Biochemist: The target is a manganese transport regulator from Bacillota, possibly just one domain of it. Its sequence is: MLSPSLEDYLEEIYRFSLASGVVRVTDISKKLGVSLPSVSKALQKLNNQGYINYRPYEEILLTDQGCQKGSYLVERNQMLQEFLFLIQSQCDVSAETEAIEHYISDSTIQALHQLVGFFKENPTCYDNFLCFKEVKDEAKDLINI

The starting design is a 78-residue minibinder: QSPPEREYERTSRRYKRAKRRFRRAARRARRARLRSGDPGDPRVIAAELAARRAARRRHEALMEFLEALREYQESQYQ

The two are predicted to dock like this:
Amino acid sequence: MLSPSLEDYLEEIYRFSLASGVVRVTDISKKLGVSLPSVSKALQKLNNQGYINYRPYEEILLTDQGCQKGSYLVERNQMLQEFLFLIQSQCDVSAETEAIEHYISDSTIQALHQLVGFFKENPTCYDNFLCFKEVKDEAKDLINI
Amino acid sequence: QSPPEREYERTSRRYKRAKRRFRRAARRARRARLRSGDPGDPRVIAAELAARRAARRRHEALMEFLEALREYQESQYQ
């Protein structure tokens, strides 16, 4: 089971691998805003747990397990951001997603993914949700006059 | 500023405008229903059709914004 910190590292490794095919320690360090030694330590832990194959001064390569987990982490992050936009949360969506994503159970992530898909594929149902919110928001504004 | 970033910002502004327009149209439709009390009133029907058009435009703007967000985030790995 990956810690929240290691999940962040694996997610970034997967995103770089998908985009350019090459994963560099320096790119991870810059993206996460952490030192090169910190990246090296995280890569060693990911290697020891079977998510990547890594040796110093060699390419960082995802294992099959690493690809499966990395893909899930990226999809989870994207879905949570879409969820927060769909429900019209007033939050900083990126920051809030990063704060909560590691602590939500897989079964809840699955349920949220289905709800997001349902709203995206059923605009009429989503309109009903938004109309419900608008009535509640108007009542709240009148009370706060 | 990169092309994906420009598109993300453009679609974000479009989505915000479309949300605002939908809120106004929905409020006007609700008020028309309350004033008339008759769902067959031509004024109520017209206001509800306008709200539905605004809802479709907001939904399209949302989908474009979410796609632009995804592309912008992916571009940061190039």

Where is the site?

Structural biologist: It is a mostly helical surface, drawn from target stretches E12 to K31, Q78 to Q88 and P123 to L142. All structures and binding changes here are computed predictions, not observations.

Biochemist: Each design is compared with the parent sequence, the best so far. H59, in the binder's second helix, touches target K120 and P123. True or false: with H59→R, the binder no longer binds as well.

Structural biologist: False; it is predicted to bind far better, and becomes the parent sequence. Arginine lies against target P123, Y126 and D127 and forms a salt bridge with D127, which binder R58 gives up. Its reach and positive charge probably suit this acidic spot.

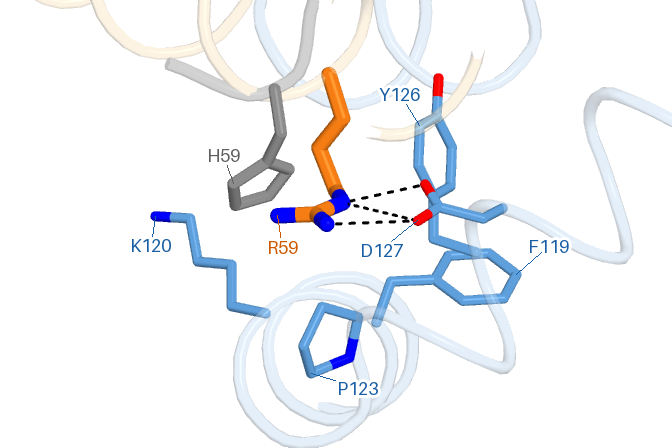
H59→R near target P123, Y126 and D127, with the old side chain gray, the new one orange and target residues blue. Here and below, any dashes link polar atoms that lie close in one sampled model; the text counts only contacts that most of the models share.

Biochemist: Binder A51, in the same helix, makes no steady target contact. Evaluate A51→M.

Structural biologist: It probably outperforms the parent sequence in predicted binding, and is carried forward. Methionine reaches target C131, plausibly filling space that alanine leaves empty. Binder L34 also gains contact with target L142.

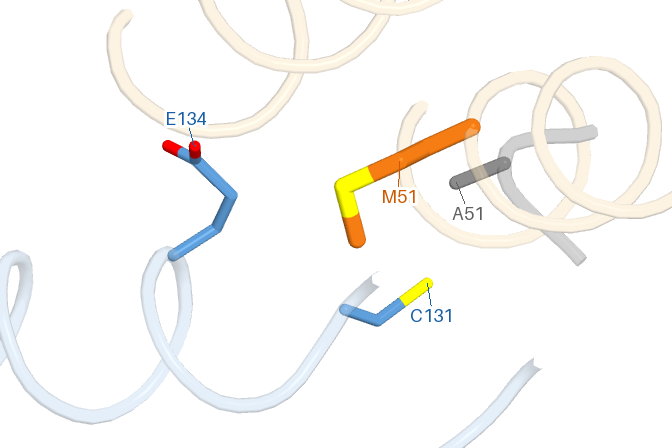
A51→M with target C131 and E134.

Biochemist: Y77, at the binder's far end, rests against target E12, R15, F16 and K31, hydrogen-bonding to E12 and K31. Does Y77→F strengthen or weaken the complex?

Structural biologist: It weakens it in the prediction, so tyrosine stays. The ring keeps the same neighbours but loses the hydrogen bonds, which suggests that the hydroxyl matters.

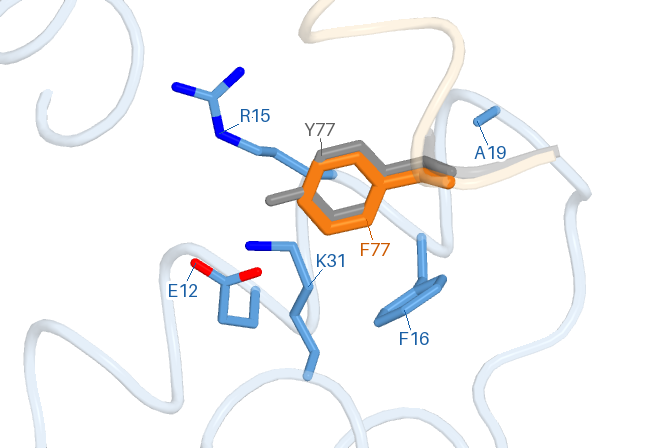
Y77→F with target E12, R15, F16 and K31.

Biochemist: Binder R59 touches target P123 and Y126 and pairs with D127. Would the R59→F variant outcompete the parent sequence?

Structural biologist: No, it is predicted to lose. Phenylalanine contacts target K120, P123 and Y126 but cannot form a salt bridge. Binder R56 pairs with D127 instead, apparently without making up the loss.

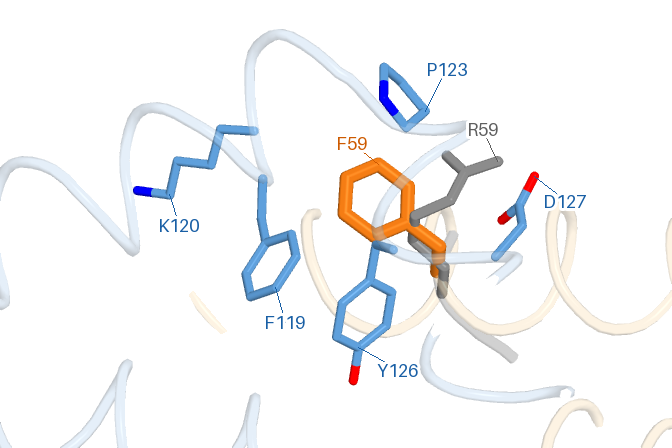
R59→F with target K120, P123, Y126 and D127.

Biochemist: Back to binder Y77, with its ring contacts and hydrogen bonds. I'm tempted to drop Y77→M from the panel. Would I miss a better binder?

Structural biologist: No, drop it; predicted binding declines sharply. Methionine sits against target R15 and L18, with a backbone hydrogen bond to A19, but loses E12, F16 and K31. Removing the ring as well as the hydroxyl seems to cost more.

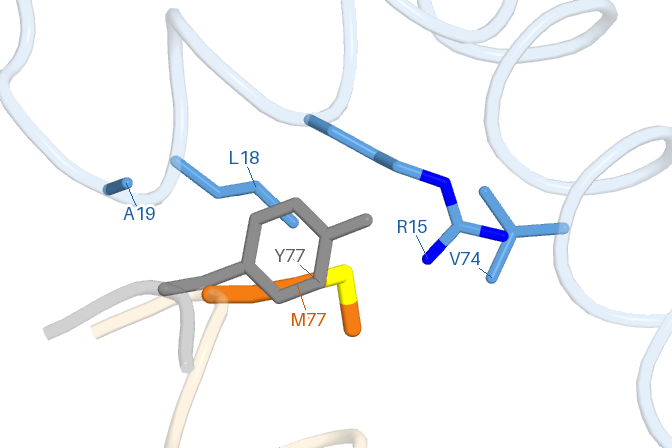
Y77→M with target R15, L18 and A19, the old binder laid onto the new pose.

Biochemist: L34, in the binder's first helix, touches target L142. True or false: with L34→V, the binder no longer binds as well.

Structural biologist: False; it is expected to bind about as well, and the parent sequence stands. The shorter valine has no steady target contact, so leucine's contact probably contributes little.

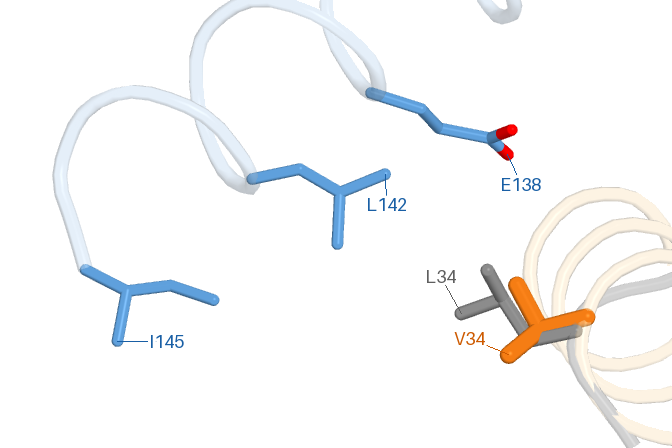
L34→V with target E138, L142 and I145.

Biochemist: Evaluate R59→Q, replacing the binder arginine that pairs with target D127.

Structural biologist: It probably underperforms the parent sequence in predicted binding. Glutamine keeps only target Y126, although binder R56 picks up contacts nearby. A shorter, neutral polar side chain appears to be a poor substitute.

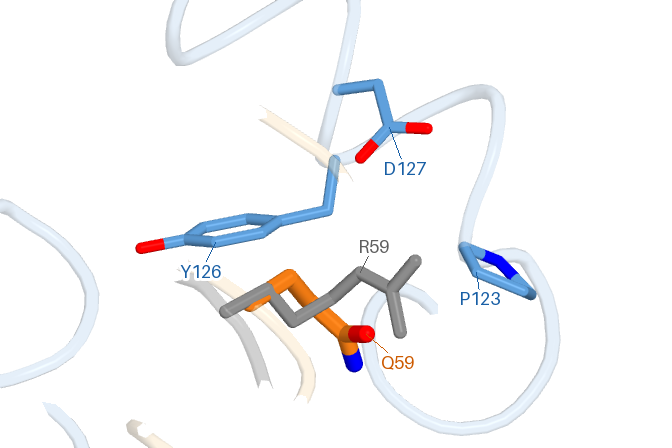
R59→Q with target P123, Y126 and D127.

Biochemist: A55, in the binder's second helix, sits against target D127. Does A55→E strengthen or weaken the complex?

Structural biologist: It is predicted to weaken it greatly, and is left behind. The variant cannot be placed reliably on the target, so its contacts are unknown. A larger, negative side chain could both crowd and repel D127.

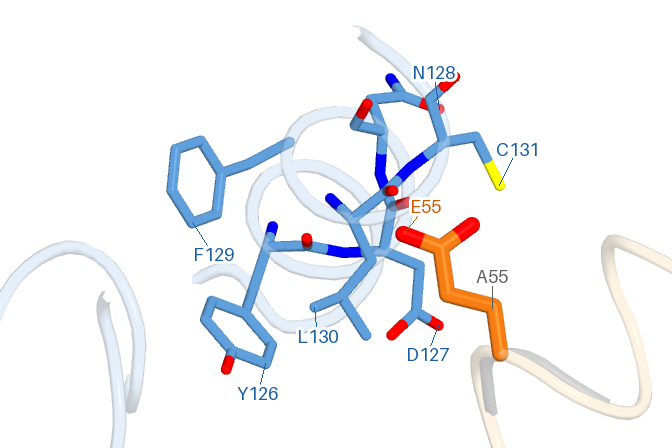
A55→E with target Y126 through C131, the variant laid onto the earlier design's pose.

Biochemist: Return to binder L34, against target L142. Would the L34→Y variant outcompete the parent sequence?

Structural biologist: Plausibly not; they look evenly matched in the prediction, and leucine stays. Tyrosine, like valine, finds no lasting contact, suggesting a tolerant position at the interface's edge.

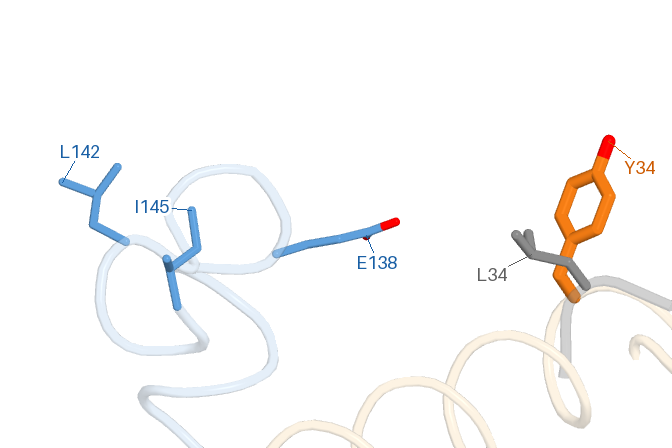
L34→Y with target E138, L142 and I145.

Biochemist: Binder M51 touches target C131. Would skipping M51→L mean missing a better binder?

Structural biologist: No, computed binding is about the same, so methionine remains. Leucine also reaches C131, so the benefit over alanine probably comes from nonpolar bulk rather than sulfur.

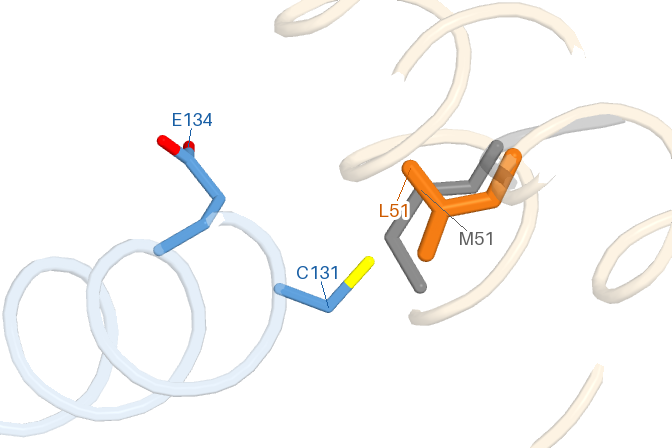
M51→L with target C131 and E134.

Biochemist: In the binder's first helix, Y15 only grazes target F85, and R30 only grazes target E138. True or false: with Y15→D and R30→L together, the binder no longer binds as well.

Structural biologist: False; it is predicted to bind better, and both enter the parent sequence. Binder D15 has no steady target contact, while L30 nestles against target E138, A139 and L142. Binder R27 gains a salt bridge to E138, and binder L34 lets go of L142. Leucine's nonpolar fit is a plausible explanation, but neither replacement appears alone, so neither can take the credit.

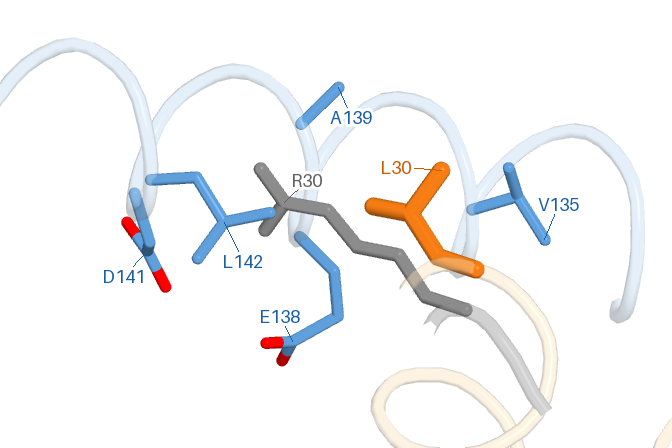
R30→L with target E138, A139 and L142.

Biochemist: F22, also in the binder's first helix, lies against target L130, C131 and E134. Evaluate F22→Y.

Structural biologist: It is predicted to fall far short of the parent sequence. Tyrosine hydrogen-bonds to the backbone of target L130 and still touches E134, but loses C131. The hydroxyl may push the ring out of a snug fit, costing more than the new bond returns.

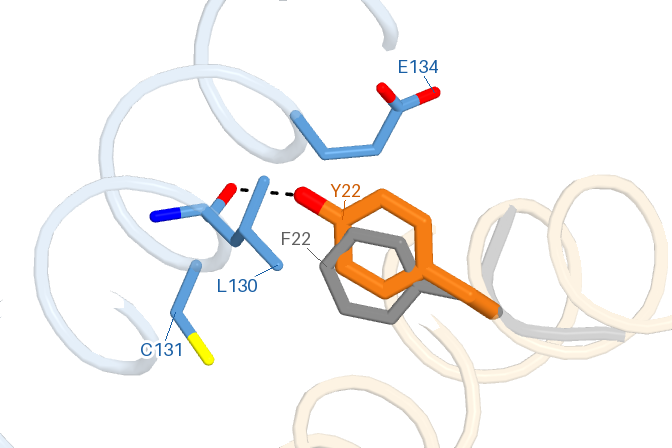
F22→Y with target L130, C131 and E134.

Biochemist: L69, in the binder's second helix, contacts target F85. Does L69→Y strengthen or weaken the complex?

Structural biologist: Neither, by the prediction, so leucine stays. Tyrosine keeps F85 and adds contact and a hydrogen bond with target Q81. That bond may merely replace one to water.

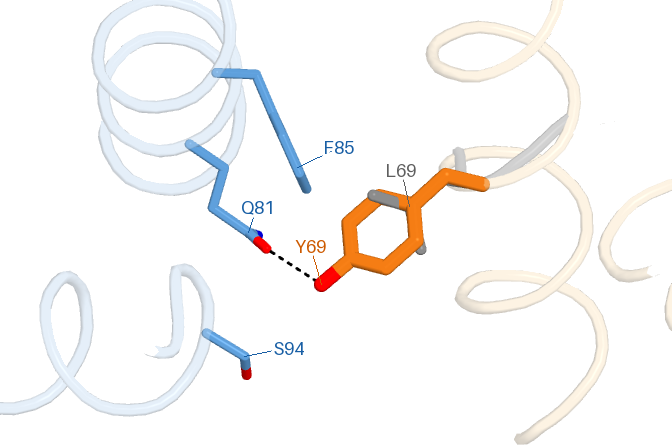
L69→Y with target Q81 and F85.

Biochemist: Binder R59 still pairs with target D127. Would the reversal, R59→H, outcompete the present parent sequence?

Structural biologist: No, it is expected to lose by a wide margin. Histidine touches target P123 and Y126 and hydrogen-bonds to the F119 backbone, but misses D127. Every alternative tried here lacks that salt bridge, which points to its importance, though the contacts don't explain why histidine's drop is so large.

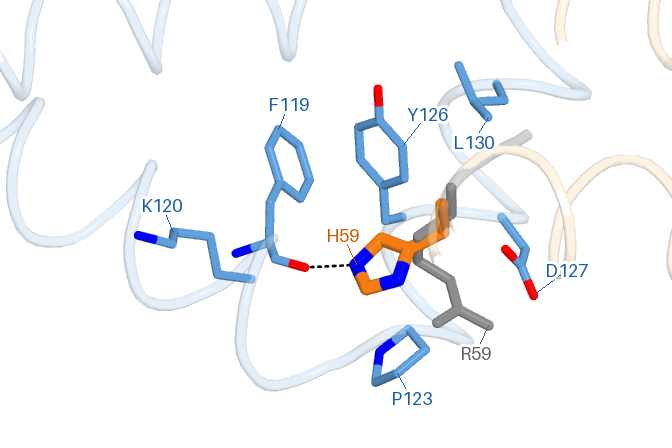
R59→H with target F119, P123, Y126 and D127.

Biochemist: R52, in the binder's second helix, hydrogen-bonds to target N128. If I leave out R52→H, do I miss a better binder?

Structural biologist: No, modelled binding is about the same, and arginine is retained. Histidine trades the hydrogen bond for contact with target C131, apparently an even exchange.

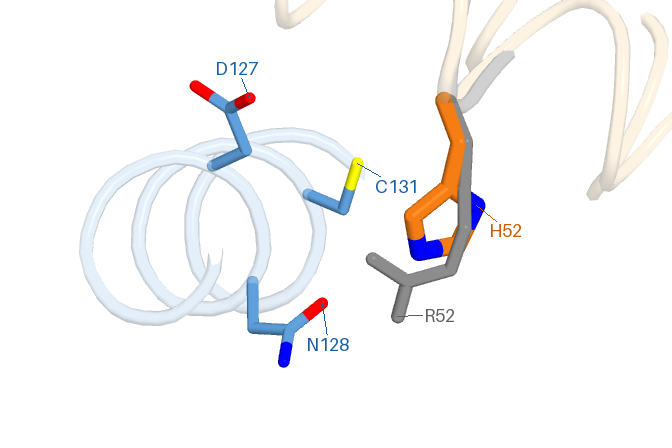
R52→H with target N128 and C131.

Biochemist: Take the same binder arginine, bonded to target N128. True or false: with R52→Y, the binder no longer binds as well.

Structural biologist: False; predicted binding holds level, and the parent sequence stands. Tyrosine rests against target N128 and C131, and binder R23 gains a salt bridge to target D141. Neither charge nor the hydrogen bond seems essential at 52.

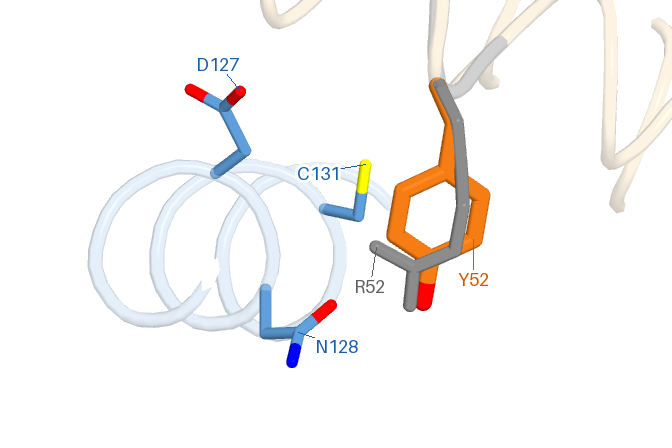
R52→Y with target N128 and C131.

Biochemist: L66, in the binder's second helix, touches target F85. Evaluate L66→I.

Structural biologist: It probably matches the parent sequence in predicted binding, and is not adopted. Isoleucine keeps F85 and adds target E82, which also pairs with binder R70. The contacts don't explain why these additions bring no gain.

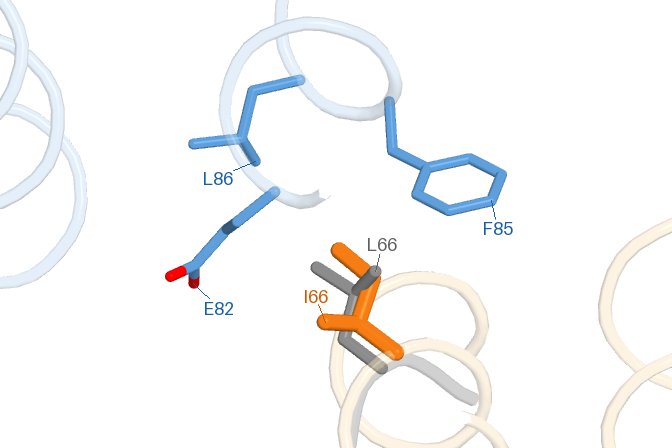
L66→I with target E82, F85 and L86.

Biochemist: Which design is best overall?

Structural biologist: The one carrying H59→R, A51→M, Y15→D and R30→L, predicted to bind far better than the start, with a confidently modelled interface: QSPPEREYERTSRRDKRAKRRFRRAARRALRARLRSGDPGDPRVIAAELAMRRAARRRREALMEFLEALREYQESQYQ

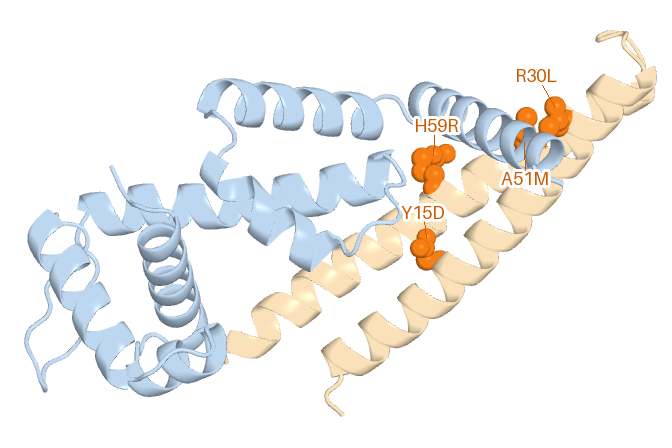
The final complex, with the target pale blue, the binder pale orange and side chains that differ from the start as orange spheres.

Biochemist: So what does this target want from a binder?

Structural biologist: The predictions favor arginine at binder position 59, paired with target D127; tyrosine at 77, its hydroxyl engaging target E12 and K31; and phenylalanine at 22, against target L130, C131 and E134. They favor methionine or leucine at 51, reaching target C131, and leucine at 30 near target L142, though only shown together with aspartate at 15. Binder L62, F65, L66 and L69 cover target F85, and 66 and 69 accept the hydrophobic or aromatic alternatives tried. Positions 34 and 52 also look tolerant.

They disfavor glutamate at binder 55 beside target D127, a hydroxyl on the ring at 22, and giving up either the arginine at 59 or the tyrosine at 77.